Mutations in a nanobody against a DUF4168 domain protein

The surface covered by the nanobody (VHH) was largely helical, a stretch of hydrophobic side chains mixed with polar and charged groups, along with part of a loop rich in proline and glutamine. It belonged to a DUF4168 domain-containing protein from an unclassified Acidithiobacillus. All structures and effects on binding were predicted by computation, and none was measured.

Target sequence: MAFAAMSPSPGMQSGQGQPTQPSMQEPPAPSSVGHVNAQEMKNFAASVKEIQPINQHVQAIAANKSLSKEQKQEKVRSYGKQAMAILSEHHLTPDEYNSLIHKAETDPSFAKRANAEIQKIG

Starting nanobody: EVQLVESGGGLVQPGGSLRLSCTTSTSISRFSSNGWYRQAPGKQRELVASIRRSGLLVYADSMKGRFTISRDNARNTVFLEMNNLTTEDTAVYYCNARLRVEYVLTVDYWGQGTQVTVSS

A model of the two together, with the target as the first chain:
Amino acid sequence: MAFAAMSPSPGMQSGQGQPTQPSMQEPPAPSSVGHVNAQEMKNFAASVKEIQPINQHVQAIAANKSLSKEQKQEKVRSYGKQAMAILSEHHLTPDEYNSLIHKAETDPSFAKRANAEIQKIG
Amino acid sequence: EVQLVESGGGLVQPGGSLRLSCTTSTSISRFSSNGWYRQAPGKQRELVASIRRSGLLVYADSMKGRFTISRDNARNTVFLEMNNLTTEDTAVYYCNARLRVEYVLTVDYWGQGTQVTVSS
């Protein structure tokens, strides 16, 4: 798994990507956030790794033409709750997670660190 | 349902230029980002260029200075201007749009791809 801002080969995962909400414009925090320590990086990497299959499910729901709009919303809402629980387990608020995701998407050196940590989890 | 349609691919000689277009079936302002990716035979799909809703641009290092991404929100279109092309740029180019849902989750939409072939 890789963030798009990093290397020439960002590692596309079967055409699936990072979670989004339509109402979100910019990440809440600017890239002026300094050092992310080793534990914070581990918490972030674990969250990214565990949310990846949830994104895969959400991607499949969005593409499923057999589901009504209401059925899609209900299923996606359920996966949203699971993602929130994962973040809580790793001591991240949604805002902190989104800020780190944004940093990984815009800062190549941070993305390289994050990808390296994600790869360690295997 | 979101649909992306690429156009502008084709056969071009080394040193040549192409302009790729991607039109979305819904307002482009809904997406957290839009981008172009490419996949050469036997290789993984890789980022070429991305533009965030904020206007922030990201380019893969190998495309720096040769490729330009831009968007026209009124026409729901994202462009990739490719200059000084080499045979190493031969690939299928895919348009991407990323939608954020449930605050922390994402859905990616992809076009069918357009072939770019650089050959003398």

Residues were numbered sequentially along each chain, without an antibody numbering scheme. At the start, the binder's CDR3 supplied most of the interface, with V104 and L105 against hydrophobic helix residues and backbone hydrogen bonds to target N55, Q59 and N98. Binder R52 and R98 both formed salt bridges with target E105. Each mutant was made from the working design, meaning the best design up to that point, and compared with it. The modelled pose shifted in every mutant, so the explanations are inferences.

1. R52F/R100I was computed to be positive for binding against the starting design. In CDR2, binder R52 gave up its salt bridge with target E105, and the new phenylalanine lay against target H102, E105 and T106. In CDR3, R100 lost its hydrogen bond to target N98, and the isoleucine found no lasting partner. Binder V58 also gained contact with target T106. An aromatic face may have suited this helix better than another arginine near the same glutamate, though this pair alone could not separate the mutations. Both were carried forward.

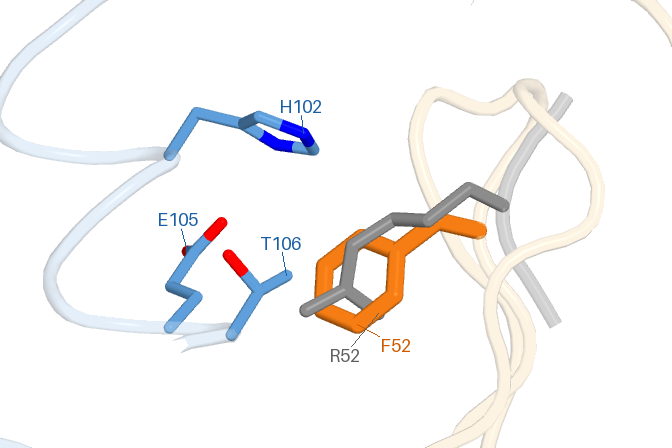
R52F is shown with the old side chain in gray, the new one in orange, and target H102, E105 and T106 in blue. In every panel, a dashed line is a polar contact in that particular model; the discussion ignores those that don't recur across predictions.

2. Carrying Y59P/L105M, the modelled complex appeared less stable than with the working design. Binder position 59, in CDR2, had no persistent target contact as either residue. In CDR3, methionine kept the leucine's contacts with target I54, Y79 and A83 and also reached V58, V76 and G80. However, binder E102 lost target G80, and binder V107 lost target A62. The longer side chain may have displaced its neighbours, or proline may have strained the CDR2 backbone. Neither mutation was kept.

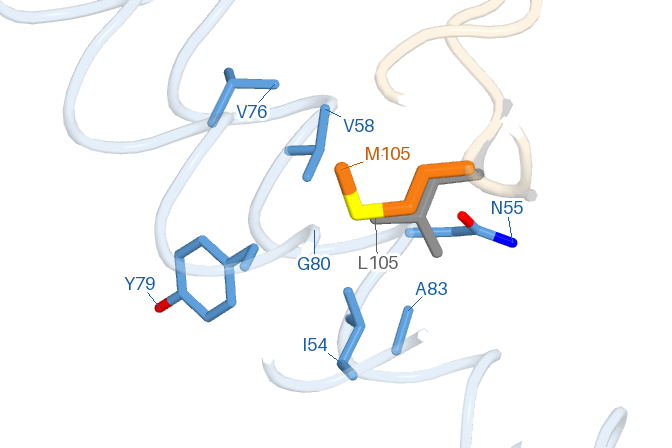
L105M is shown among target residues including I54, V58, Y79 and A83, with the old binder laid onto the new pose.

3. The S54D form of the binder was predicted to grip the target more tightly. Serine at this CDR2 position had only grazed target H102, whereas aspartate formed a hydrogen bond with it. A carboxylate reaches farther than a serine hydroxyl and is a good acceptor for a histidine NH, which probably explained the gain. The bond also engaged a residue that binder F52 already lay against. S54D joined R52F/R100I in the working design.

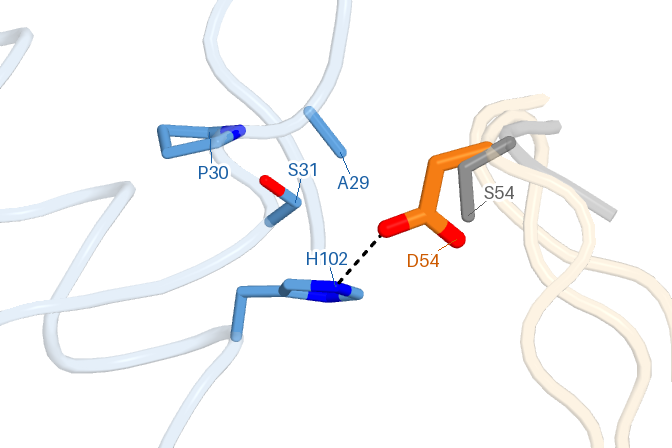
S54D is shown near target A29, P30, S31 and H102, with the old binder laid onto the new pose.

4. Relative to the working design, R53T/V104Q made the nanobody a poorer predicted binder. R53, in CDR2, had formed a salt bridge with target loop residue E26, while threonine only rested against target P27. V104, in CDR3, had sat against target L87, P94 and Y97, and glutamine exchanged the P94 contact for one with N98. Binder L105 gained contact with target N55. Either losing the charge pair or putting an amide in a hydrophobic site could have been costly. The mutant was dropped.

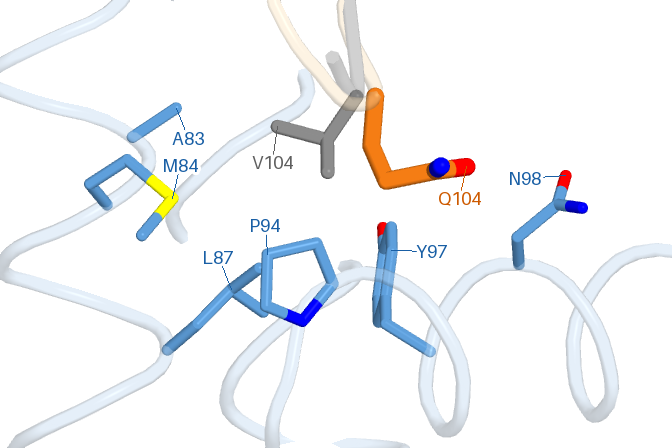
V104Q is shown with target A83, M84, L87, P94, Y97 and N98.

5. L105V/T106S was computed to be flat for binding against the working design. The shorter valine kept target I54 but traded Y79 and A83 for N55 and V58. Serine lost the threonine's contact with target Q16, preserved the backbone hydrogen bond to target N55 and added another bond to that residue. Elsewhere in CDR3, V101 and V107 came away from target V76 and A62, respectively. Gains and losses may have cancelled, and the working design stayed as it was.

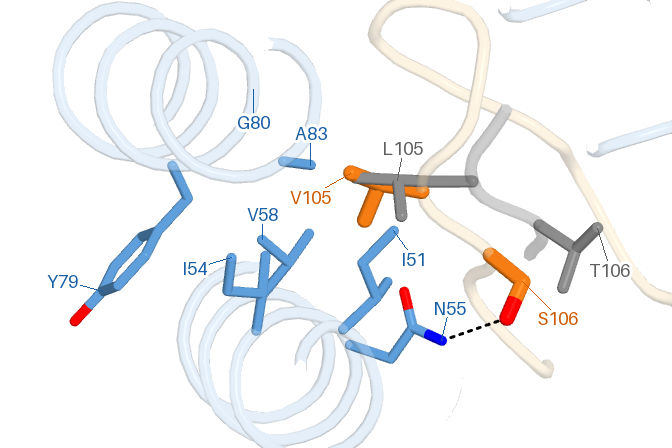
L105V/T106S is shown with target residues including I54, N55, V58, Y79 and A83.

6. With D54R/L105M, the predicted complex looked less stable than that of the working design. Arginine gave up the hydrogen bond to target H102 and merely brushed target A29. Methionine again spread onto target V58, V76 and G80, and again binder E102 lost target G80 and binder V107 lost target A62, although binder T106 gained a hydrogen bond to target N55. The repeated pattern cast suspicion on methionine, but removing the aspartate could also have explained the result. Both mutations were discarded.

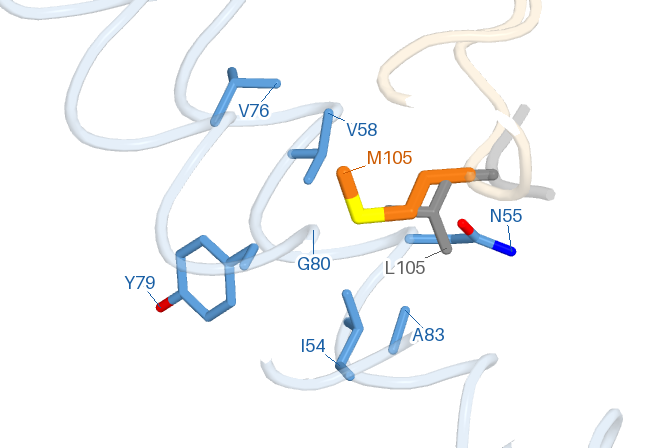
L105M is shown beside target I54, N55, V58, V76, Y79, G80 and A83.

7. The Y103G form was predicted to hold the target about as tightly as the working design. The CDR3 tyrosine had lain against target Q21, P22 and M84, and those contacts disappeared with the ring. Its backbone hydrogen bond to target N98 survived. This suggested that the main chain mattered more here than the large side chain. With no gain from glycine, Y103 was retained.

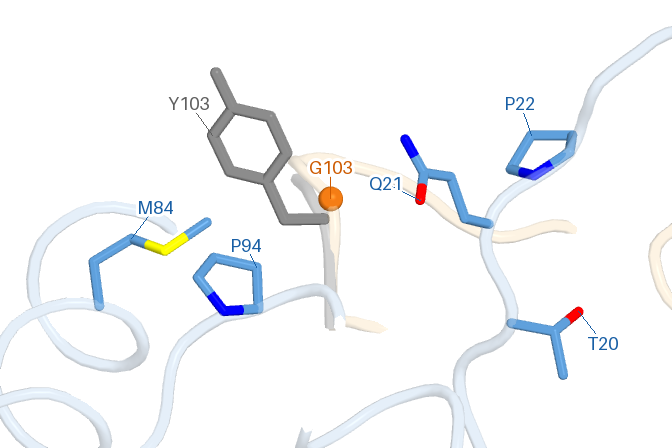
Y103G is shown with target T20, Q21, P22, M84 and P94.

8. Compared with the working design, S32D gave an equivalent predicted binder. The CDR1 serine had made only glancing contact with target Q18. Aspartate ended up near target E105, bringing negative charges together. Some repulsion would have been expected, and the contacts did not explain why no penalty appeared. The mutation was not adopted.

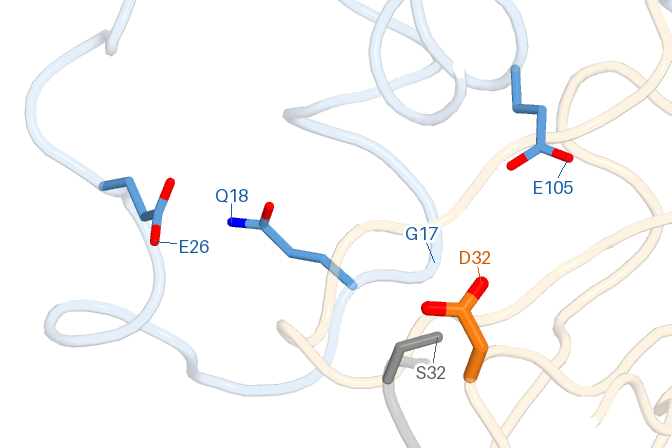
S32D is shown with target G17, Q18, E26 and E105.

9. F31Y/T106Q came out flat for computed binding against the working design. Neither aromatic residue at CDR1 position 31 engaged the target steadily. At binder position 106, glutamine kept the backbone hydrogen bond to target N55, lost target Q16 and reached target E105 with a new hydrogen bond. That bond may have been offset as binder V101 and V107 parted from target V76 and A62. Neither mutation was carried forward.

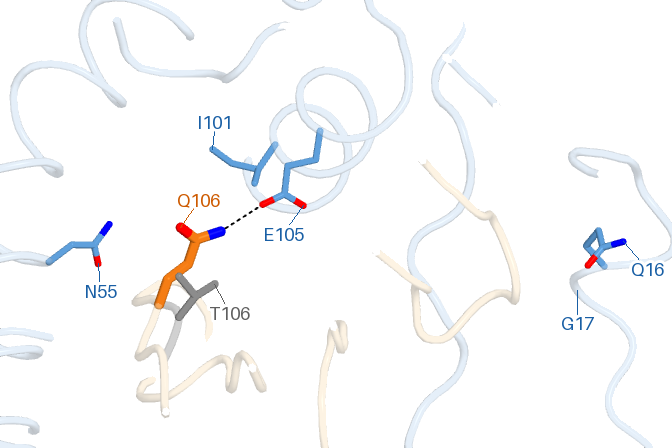
T106Q is shown with target Q16, G17, N55, I101 and E105.

10. Carrying D108N, the modelled complex appeared about as stable as with the working design. This CDR3 residue bonded to target Q59 through its backbone, and the similarly shaped but neutral asparagine did the same. Binder V101 lost contact with target V76 at no evident cost. The negative charge therefore seemed unnecessary, but removing it offered nothing, and D108 stayed.

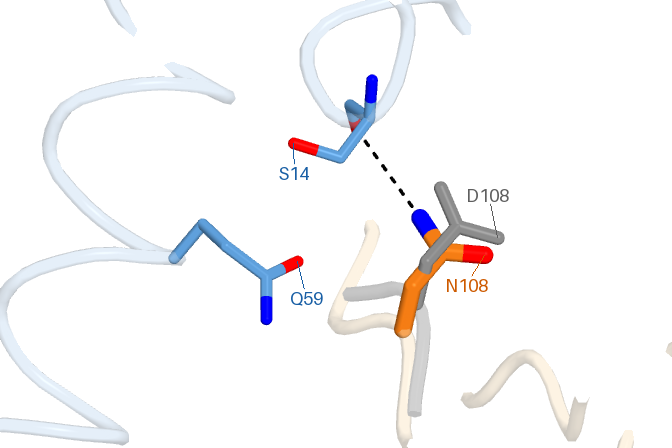
D108N is shown with target S14 and Q59.

11. The E102A form was expected to grip the target about as firmly as the working design. The CDR3 glutamate had rested against target V76, R77 and G80, while alanine only skimmed V76 and G80. Despite lying next to an arginine, the glutamate had formed no salt bridge with it, which may be why trimming the side chain mattered so little. The working design kept E102.

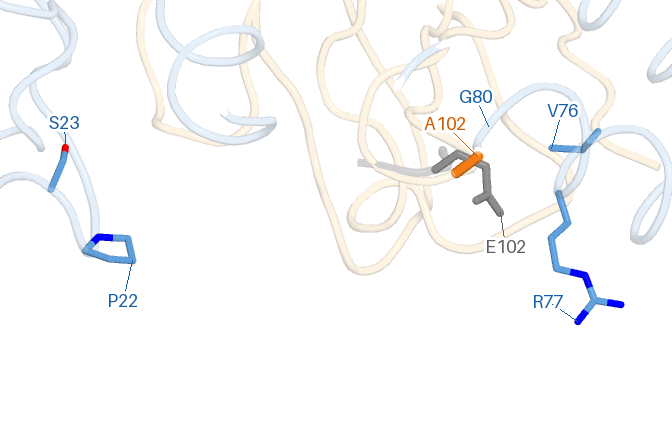
E102A is shown with target P22, S23, V76, R77 and G80.

12. Relative to the working design, V101N left the nanobody an equivalent binder in the prediction. Valine had sat against target V76, which asparagine hardly reached. The neighbouring CDR3 contacts rearranged: binder E102 left target V76, R77 and G80, binder Y103 took up R77 and G80, and binder V104 gained target N98. This part of the loop seemed able to replace one set of contacts with another. V101N was set aside.

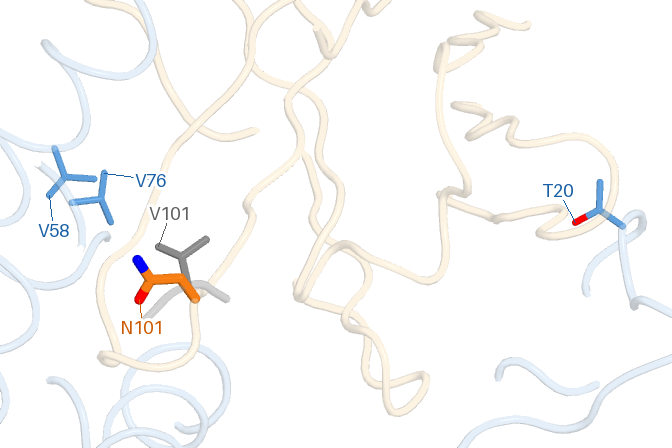
V101N is shown with target T20, V58 and V76.

13. I100R, a return to the starting residue, was computed to be flat for binding against the working design. Isoleucine had by then settled against target loop residues G17 and Q18, whereas arginine leaned on target N98. Since the two were interchangeable in this background, R52F was the likelier source of the gain in the first mutant. I100 remained in place.

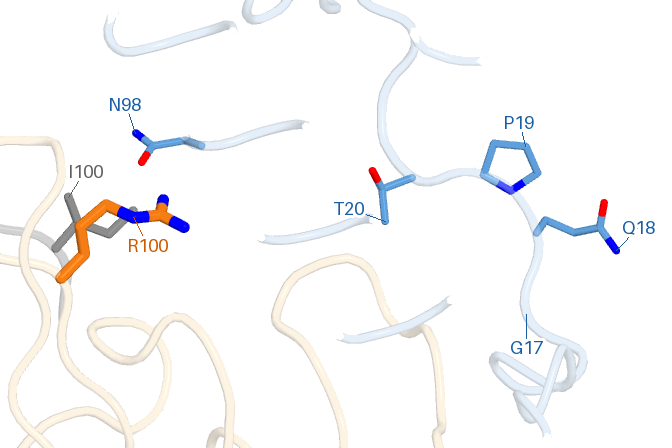
I100R is shown with target G17, Q18, P19, T20 and N98.

14. With D54Y/R98M, the modelled complex appeared far less stable than that of the working design. Tyrosine lost the hydrogen bond to target H102 and lay against target E26 instead. In CDR3, methionine could not replace the salt bridge from R98 to target E105 and only grazed target G17. Binder F52 also lost target H102 and T106. Removing both polar links probably loosened the whole patch, although the share of each mutation was not isolated. The mutant was rejected.

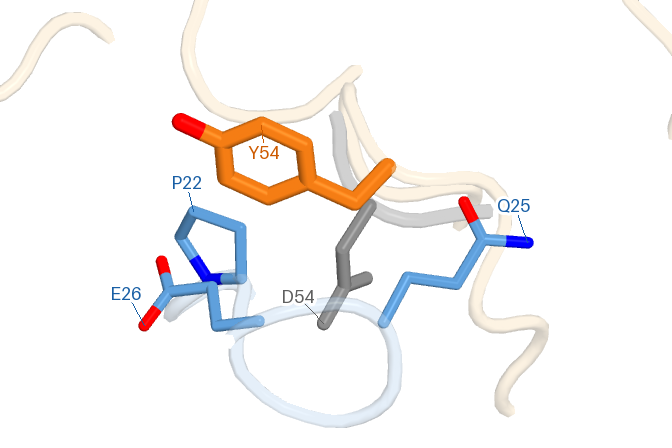
D54Y is shown near target P22, Q25 and E26, with the old binder laid onto the new pose.

15. The S29E/S33Q form was predicted to hold the target about as tightly as the working design. In CDR1, position 29 lost its faint contact with target E26, while position 33 went from having no regular partner to brushing target E105. Binder V58 and Y59 picked up target M6 and S9, and binder D61 formed a hydrogen bond with the backbone of target S7. These contacts lay near the target's probably flexible N terminus, which may be why they brought no benefit. Neither mutation was kept.

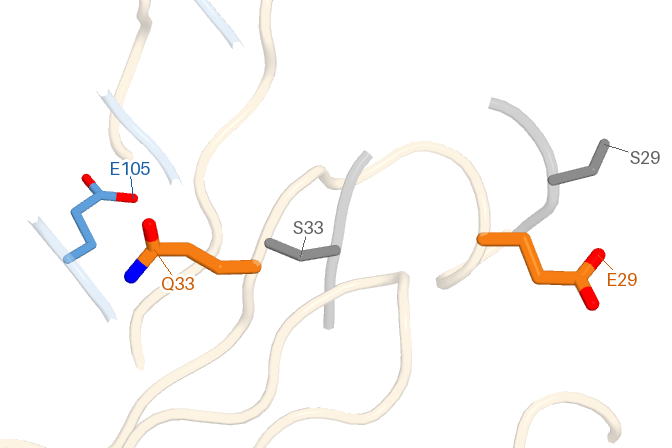
S29E/S33Q is shown with target E105.

16. Set against the working design, S29T made an equivalent predicted binder. Serine had scarcely reached target E26, and threonine made no sustained target contact. As with glutamate at this position, the result fitted a CDR1 residue at the margin of the interface. S29 was retained.

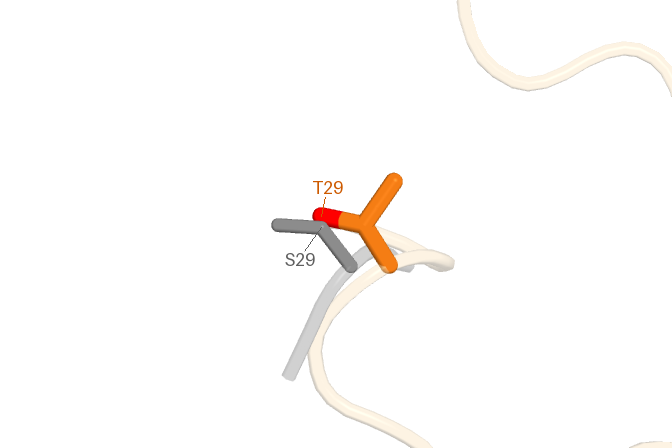
S29T is shown with no target residue close enough to be drawn.

The best design overall was the third mutant, which carried R52F/S54D/R100I relative to the start. Its predicted binding was far better than that of the starting nanobody, and its interface was modelled with confidence.

Final nanobody: EVQLVESGGGLVQPGGSLRLSCTTSTSISRFSSNGWYRQAPGKQRELVASIFRDGLLVYADSMKGRFTISRDNARNTVFLEMNNLTTEDTAVYYCNARLIVEYVLTVDYWGQGTQVTVSS

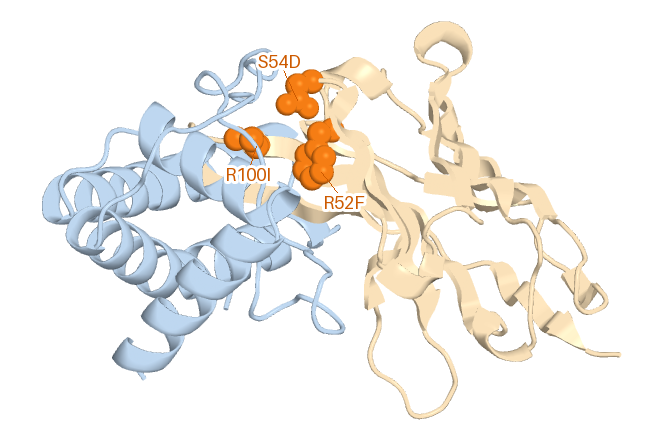
The whole final complex is shown with the target in pale blue, the binder in pale orange and the R52F/S54D/R100I side chains as orange spheres.

The predictions favored a binder that held two helical patches of the target. At target H102, E105 and T106, they favored phenylalanine at binder position 52 for packing, aspartate at 54 to hydrogen bond with the histidine, and arginine at 98 to pair with the glutamate. Only the aspartate's benefit was shown by a single mutation. On the hydrophobic patch, they favored compact aliphatic side chains: valine at binder 104 against target L87, P94 and Y97, and leucine at 105 against target I54, Y79 and A83, with valine tolerated there alongside T106S. Binder R53 added a salt bridge to target loop residue E26.

Binder positions 103, 106 and 108 kept their backbone hydrogen bonds to target N98, N55 and Q59 with every side chain tried, and the changes at 100 to 102 and in CDR1 made little predicted difference. Extra contacts did not by themselves improve computed binding. The changes to avoid all came in pairs, so individual blame remained uncertain: bulky replacements for binder D54, loss of the arginine at 53 or 98, a polar residue at 104, methionine at 105 and proline at 59.